The target is the flagellar protein FlgN from Planctomycetota.

Target sequence: MNIWFDELIETFDRLLATYRELLETAKIKYHCLVSGHIAELEMLIYREKNQVEIAQLLEEKRQNIVNHYCQFYDIQEKNITVTSLISKIDNICREKICSCLDNLKHVIKELQEINQTNMTLIHYSLEITEDVMKIFCPSAYQYPVYQHTGKKQDNKFPKIFIDTEM

Starting binder sequence: MSAAERFRRILDEGGGDPHEFVRALRELLRALRRKRRRRRGPDAEEAAERFARRLREAFAEFLEGGESEESKVRYLRRFFDAAIDYL

Computed backbone of the complex, before any changes:
Amino acid sequence: MNIWFDELIETFDRLLATYRELLETAKIKYHCLVSGHIAELEMLIYREKNQVEIAQLLEEKRQNIVNHYCQFYDIQEKNITVTSLISKIDNICREKICSCLDNLKHVIKELQEINQTNMTLIHYSLEITEDVMKIFCPSAYQYPVYQHTGKKQDNKFPKIFIDTEM
Amino acid sequence: MSAAERFRRILDEGGGDPHEFVRALRELLRALRRKRRRRRGPDAEEAAERFARRLREAFAEFLEGGESEESKVRYLRRFFDAAIDYL
């Protein structure tokens, strides 16, 4: 059993746990936004920032493990994916990594959908404030309260090398 | 029954889906427009001016805090509180 793959599996397990925590935080944020518990929402934003930082560190660790493996076995391919790498290893390690990847795909997709909803609710709320400001404070309004390029996606989450459809 | 009471209830009690929240926001905007149009003397004008002052203060603070999610949420809290009080 390769020591690199034991470390890789552990890192994926920690990533999965961290993304599940992020998903729970995002679900509570959604509930607070819909329910109007804004004070609690502020606390959740701080929690989310910490969780994102942990996920970023784990993704860096994962990448370093993959890079060290490639260097040790003299694999010179650029942009090697976890899927490509695991096709060359034993069946037990491959099954564990594939299971983690499948679970991660599901959690990340659900997290992206909830975060998109949360961002849309905040954005729309800000647009309402602009409308009210125009009515009550026309001279104070020089620029839109919320400036954005129309992006709907949040770049809070590190990318994970997932199967070739990536 | 009023838009302010419905919106305050959503803020206090929670629940509902995103569409319900968006509808409540739209109703809040309509109520604010209606009250602004229906001026009923010096008291109404003073209330509108006090509301405008709170909005300017909240917005100025928002500009200083930048465009972080935290700053946006804090601004929205102050905005909603002021709007409910005005209504």
């Amino acid at each position: 059993m390769n020591i690199w793959f034991d470390e890789l599996i552990e890192t994926f397990d920690r990533l999965l746990a961290t993304y599940r925590e992020l998903l729970e935080t995002a679900k509570i944020k959604y509930h607070c936004l819909v329910s109007g518990h804004i004070a609690e929402l502020e606390m959740l934003i701080y929690r989310e920032k910490n969780q994102v930082e942990i996920a970023q560190l784990l993704e860096e660790k994962r990448q370093n493990i993959v890079n060290h493996y490639c260097q040790f076995y003299d694999i010179q391919e650029k942009n090697i994916t976890v899927t490509s790498l695991i096709s060359k290893i034993d069946n037990i390690c491959r099954e564990k990594i594939c299971s983690c990847l499948d679970n991660l795909k599901h959690v990340i997709k659900e997290l992206q959908e909830i975060n998109q909803t949360n961002m849309t609710l905040i954005h729309y709320s800000l647009e309402i404030t602009e409308d009210v400001m125009k009515i009550f404070c026309p001279s104070a309004y020089q620029y839109p309260v919320y400036q954005h390029t129309g992006k709907k996606q949040d770049n809070k989450f590190p990318k994970i090398f997932i199967d070739t459809e990536m | 029954m009023s838009a302010a009471e419905r919106f305050r209830r959503i803020l206090d009690e929670g629940g509902g889906d995103p569409h319900e929240f968006v509808r409540a926001l739209r109703e809040l905007l309509r109520a604010l427009r209606r009250k602004r149009r229906r001026r009923r003397g010096p008291d109404a004008e003073e209330a509108a001016e006090r509301f405008a002052r709170r909005l300017r203060e909240a917005f100025a603070e928002f500009l200083e805090g930048g465009e972080s999610e935290e700053s946006k949420v804090r601004y929205l809290r102050r905005f909603f509180d002021a709007a409910i009080d005005y209504l």

All structures and binding effects described here are computed, and none has been measured.

## Candidate 1: G16→A/E45→R/Y86→F

Together, G16→A/E45→R/Y86→F are predicted to be neutral, so the starting design remains the running best. Binder G16, in the loop before helix 2, only grazes target Y30 and V34, and alanine makes no lasting contact. Position 45 in helix 3 does not engage the target with either charge. In helix 4, F86 rests against target F136 as Y86 does, suggesting that this contact needs no hydroxyl.

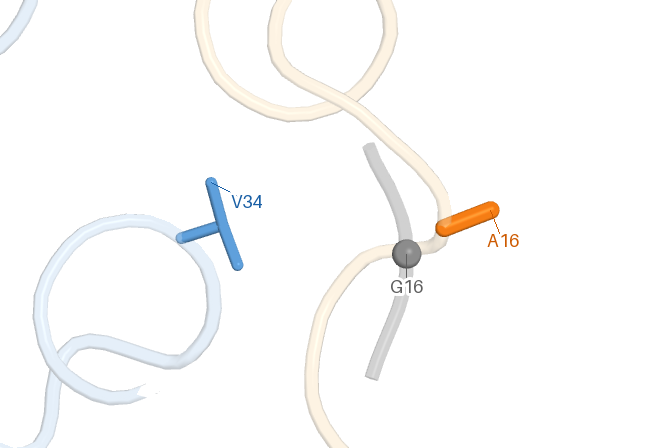
G16→A near target V34, with the old side chain in gray, the new one in orange and target residues in blue. These views use one predicted model apiece and draw its polar contacts as dashes; only those that persist from model to model count as bonds in the text.

## Candidate 2: A48→G

With A48→G, predicted affinity is essentially unchanged, and the replacement is not kept. Binder A48 in helix 3 lies against target F136, a contact that disappears with its methyl group. The binder repositions: its A52 leaves F136 and its F59 leaves target V145, while its F21 and F80 reach target L33 and I38. These new hydrophobic contacts may offset the losses.

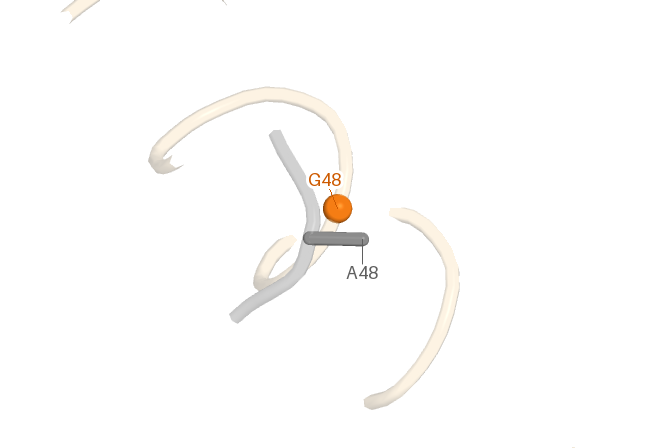
A48→G, with the old binder laid onto the new pose and no target residue near enough to draw.

## Candidate 3: R36→M/F51→L/A52→V

The combination R36→M/F51→L/A52→V is predicted to destabilize the complex greatly and is discarded. All three binder positions face target F136, and all still touch it afterward. However, M36 in helix 2 lacks the arginine's contact with target I135, and L51 in helix 3 lacks the phenylalanine's contact with target V132. Next door, V52 adds branched bulk.

The binder moves, and its Y86 loses F136. The fit around this hydrophobic patch probably suffers, though no single replacement can be blamed.

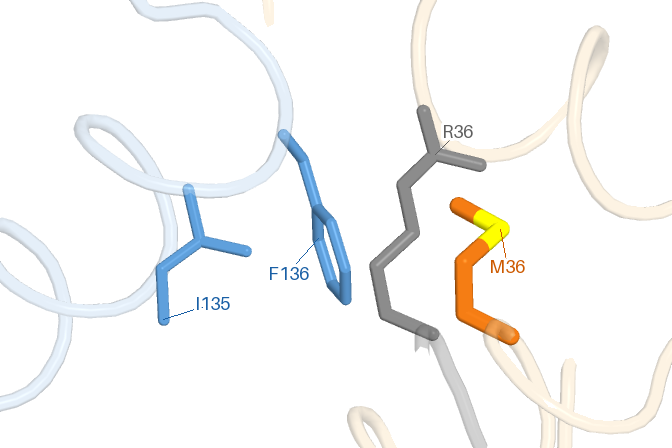
R36→M beside target I135 and F136.

## Candidate 4: F51→W

F51→W gives a far poorer predicted binder, leaving the running best in place. From helix 3, binder F51 covers target V132 and F136, whereas tryptophan holds on to neither. New contacts from binder F21 to target L33 and binder L29 to target V132 do not compensate. Tryptophan is also aromatic, so the site appears to select for shape, and the larger ring system may simply not fit.

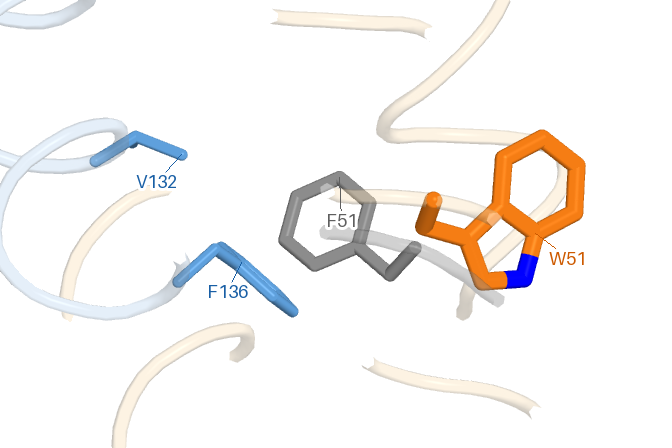
F51→W with target V132 and F136.

## Candidate 5: L76→I

L76→I leaves predicted affinity about where it was and is not adopted. Binder L76 in helix 4 sits against target S125 and L126. Isoleucine keeps both and also reaches target I122, while binder E67 and K72 pick up target H148 and T149. The site seems to accept either hydrophobic isomer, and the added contacts bring no evident gain.

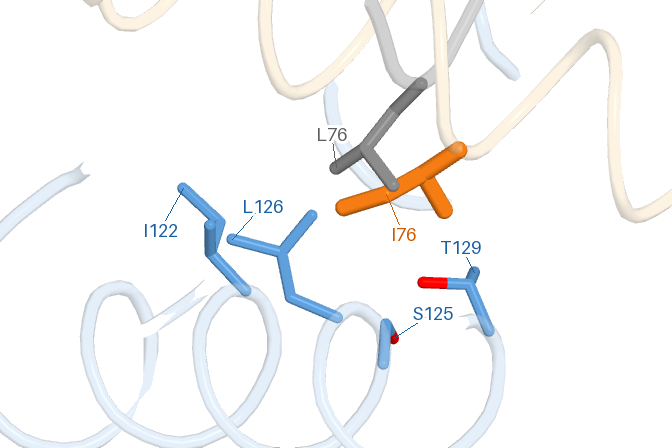
L76→I among target I122, S125, L126 and T129.

## Candidate 6: F51→R

When F51→R is introduced, predicted affinity falls steeply, and the candidate is dropped. Arginine at this helix 3 position loses target V132 and F136. The binder settles differently, with its L55 and R56 now against F136 and its L25 parted from target Y124.

A charged side chain is a poor match for a nonpolar patch. Since uncharged tryptophan also loses these contacts, the likelier common explanation is that phenylalanine has both the size and the hydrophobicity the site needs.

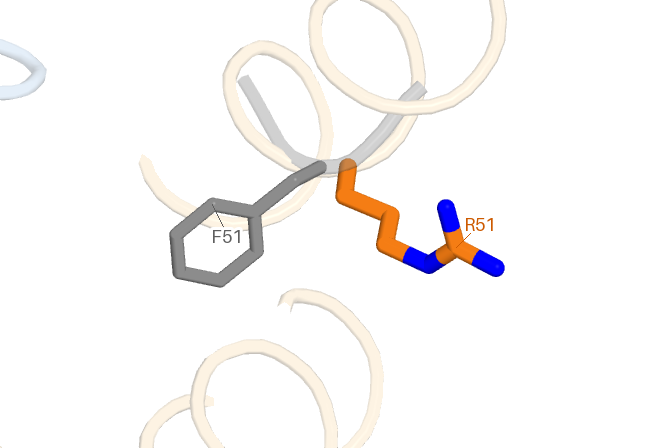
F51→R, with the old binder laid onto the new pose and no target residue within drawing range.

## Candidate 7: L32→I

The replacement L32→I is predicted to be neutral, and leucine stays. Binder L32 in helix 2 touches target V132, and isoleucine touches F136 as well. As at position 76, moving the branch point preserves size and hydrophobicity, which may be all this position requires.

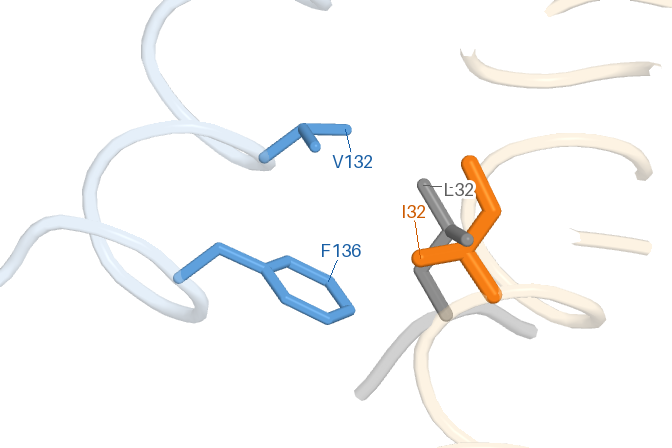
L32→I next to target V132 and F136.

## Candidate 8: F59→S/E67→L/K72→F

Taken together, F59→S/E67→L/K72→F are predicted to be strongly deleterious and are set aside. Binder F59 in helix 3 contacts target M133 and V145, but the small serine only brushes M133. In the following loop, E67 has no stable partner and L67 just skims target K156. In helix 4, F72 retains the lysine's contacts with target I122 and L126 but loses Y146.

Binder E69 and L76 also slip away from I122 and L126, respectively. Thinner coverage of these nonpolar residues could explain the result, but the replacements' individual effects cannot be separated.

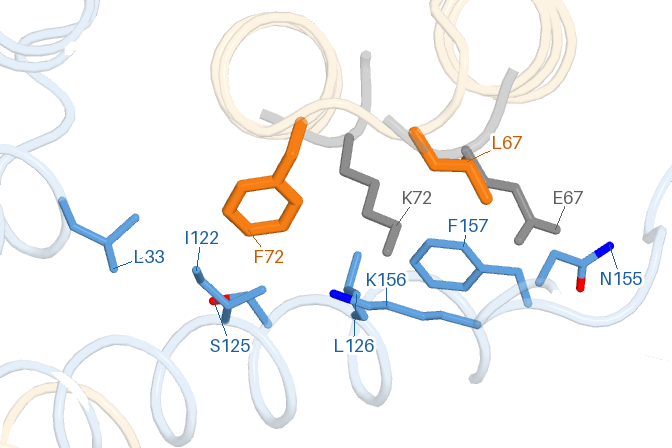
K72→F and E67→L with target L33, I122, S125, L126, N155, K156 and F157.

## Candidate 9: E69→L

E69→L is predicted to stabilize the complex, and this candidate becomes the running best. Binder E69 in helix 4 forms a salt bridge with target K29, but it also lies against the hydrophobic I45 and I122 and near the negatively charged E48 of the target. Leucine gives up these interactions and meets target L33.

Removing a carboxylate from partly nonpolar, partly repulsive surroundings plausibly outweighs losing the salt bridge. New hydrogen bonds may help too: the backbone of binder G15 bonds to target Y30, and binder R77 bonds to the backbone of target S35.

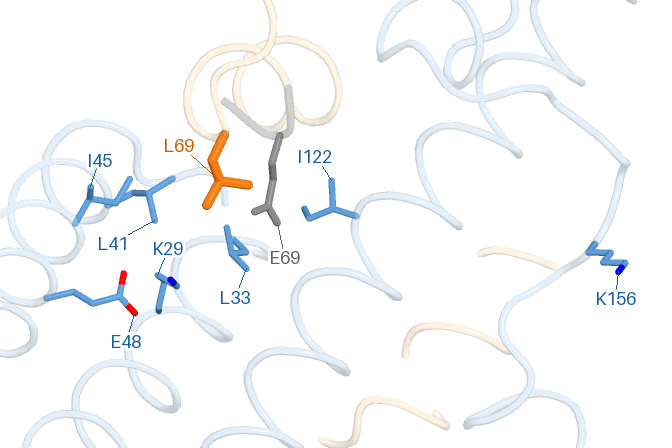
E69→L amid target K29, L33, L41, I45, E48, I122 and K156.

## Candidate 10: G15→R/R56→Y/E67→G

Adding G15→R/R56→Y/E67→G makes a much poorer predicted binder than the running best, so only E69→L is carried forward. In the first loop, R15 loses the glycine's backbone hydrogen bond to target Y30. In helix 3, Y56 touches target A140 in place of C137. Loop position 67 has only marginal contacts before and after.

The binder shifts, also losing the backbone hydrogen bond from its G14 to target H31 and the contact between its P18 and target T117, although its E70 gains a salt bridge to target K49. Glycine may allow a loop shape that arginine disfavors, but this candidate does not isolate that effect.

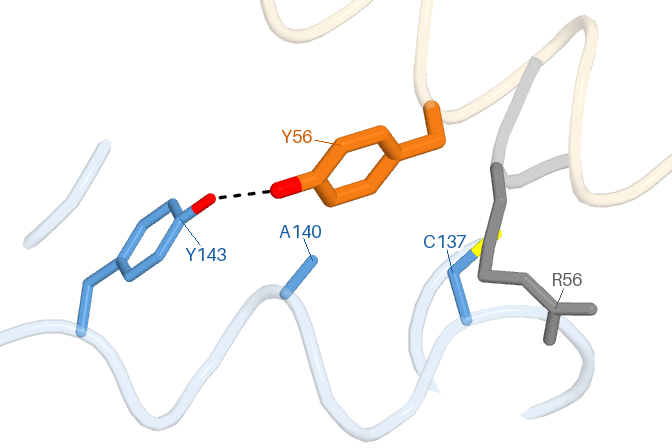
R56→Y near target C137, A140 and Y143.

## Candidate 11: L63→R

Predicted affinity hardly moves with L63→R, and the running best stands. Binder L63 in helix 3 leans on target H148, while arginine finds no lasting partner. That contact therefore seems to contribute little.

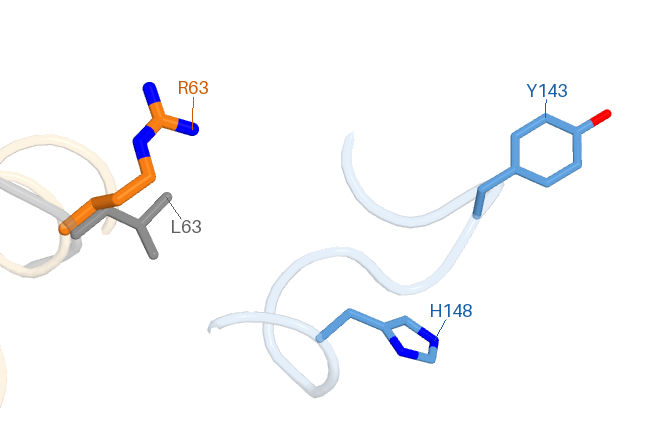
L63→R with target Y143 and H148.

## Candidate 12: I10→E/L29→A/R56→I

The set I10→E/L29→A/R56→I is predicted to destabilize the complex and is not retained. In helix 1, binder I10 lightly touches target V34, and glutamate does not. In helix 2, shortening L29 to alanine reduces its contact with target I128 to a graze of I128 and V132. In helix 3, I56 meets target C137 as arginine does.

The binder moves, losing the backbone hydrogen bonds from its G14 and G15 and the contact between its P18 and target T117. Both reduced hydrophobic contact and a loosened loop may contribute.

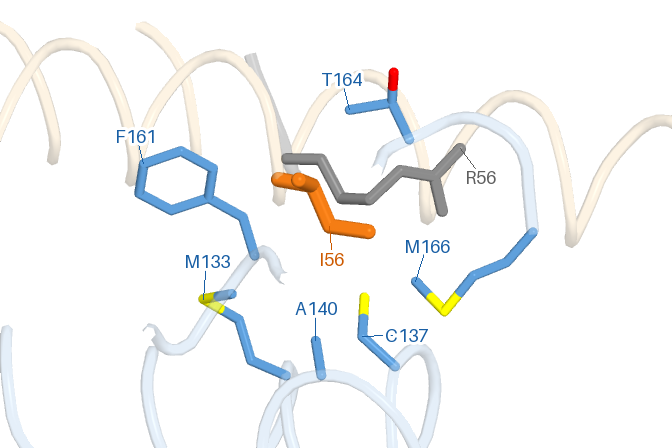
R56→I with target M133, C137, A140, F161, T164 and M166, the old binder laid onto the new pose.

## Candidate 13: E67→D

E67→D has no appreciable predicted effect and is left out. This binder loop residue passes lightly by target H148 and T149, and the shorter aspartate passes by K152. The charge is conserved and neither side chain is closely engaged, which is consistent with a peripheral position.

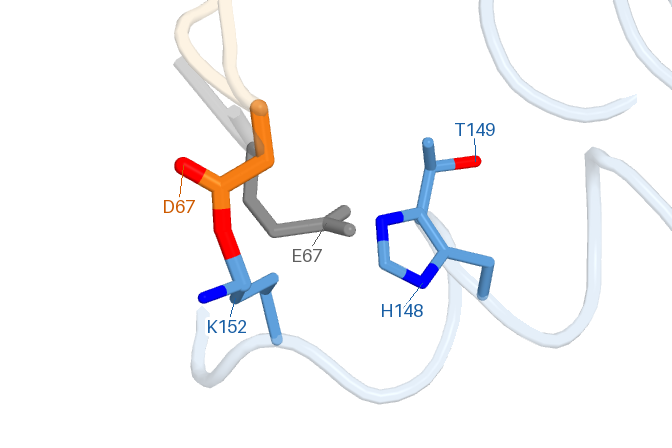
E67→D near target H148, T149 and K152.

## Candidate 14: Y86→F

On its own, Y86→F is predicted to be neutral, so tyrosine remains. Either ring at this helix 4 position contacts target F136, and binder L69 now also reaches target I122. As the first candidate suggested, the hydroxyl appears dispensable.

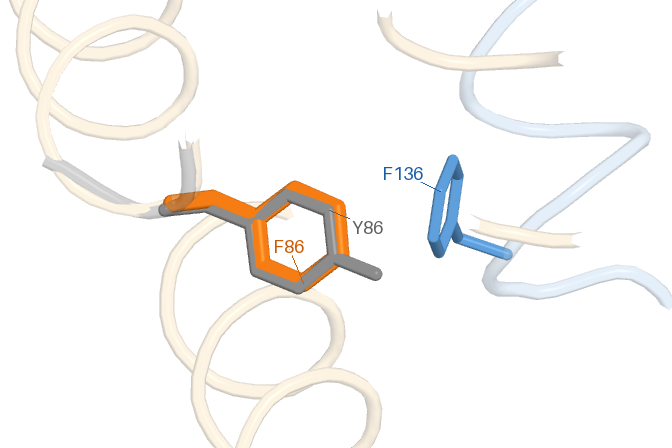
Y86→F against target F136.

## Candidate 15: D17→P/F59→R/E70→V

With D17→P/F59→R/E70→V, predicted affinity rises, and all three replacements join E69→L in the running best. Binder position 17, just before helix 2, barely reaches target Y30 as either residue, though proline may stiffen the loop. In helix 3, R59 keeps the phenylalanine's contact with target M133, adds Y141 and forms a salt bridge with E130. Unlike serine, arginine is long enough to cover nonpolar surface while delivering a charge.

In helix 4, V70 still touches target E42 without the glutamate's like charge, although it loses target I45. The backbone of binder L11 also gains a hydrogen bond to target S35. Better charge matching is a plausible cause, but the credit belongs to the three replacements together.

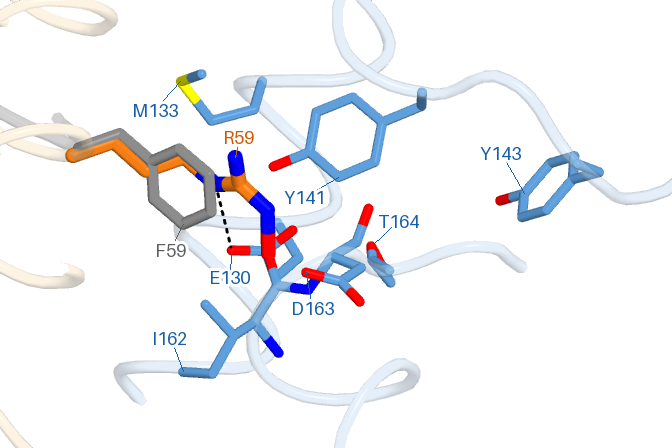
F59→R with target E130, M133, Y141, Y143, I162, D163 and T164.

## What the target favors

The best design overall carries D17→P/F59→R/E69→L/E70→V. It is a far better predicted binder than the starting design, and its interface is modelled with confidence.

Final binder sequence: MSAAERFRRILDEGGGPPHEFVRALRELLRALRRKRRRRRGPDAEEAAERFARRLREARAEFLEGGESLVSKVRYLRRFFDAAIDYL

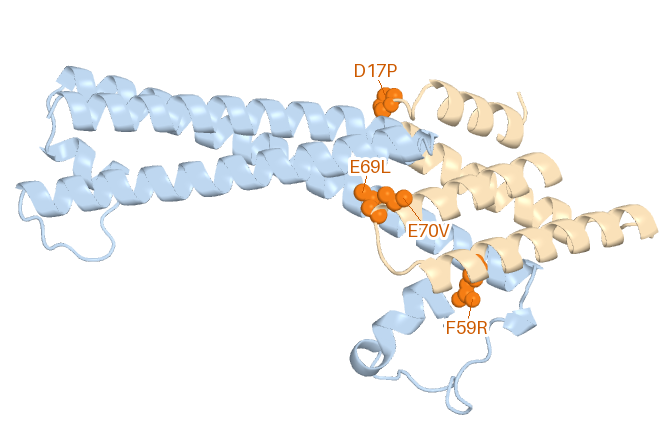
The final complex, with the target in pale blue, the binder in pale orange and side chains that differ from the start as orange spheres.

The predictions favor close hydrophobic coverage of the target helix running from I122 to F136. Binder F51, against target V132 and F136, is the most clearly demanding position: keep phenylalanine and avoid tryptophan or arginine. Binder positions 32 and 76 accept leucine or isoleucine, and position 86 accepts tyrosine or phenylalanine. Binder L29, R36 and K72 also line this helix and are prudent to keep, though they were changed only in combinations.

The predictions also favor leucine at binder position 69, beside target L33 and I122, and, as part of a combination, arginine at 59 facing target E130 and valine at 70 beside target E42. Avoid acidic side chains near target E42 and E48. Preserve the binder's glycine-rich first loop, whose backbone bonds to target Y30 and H31, and expect little from peripheral positions such as binder 63 and 67.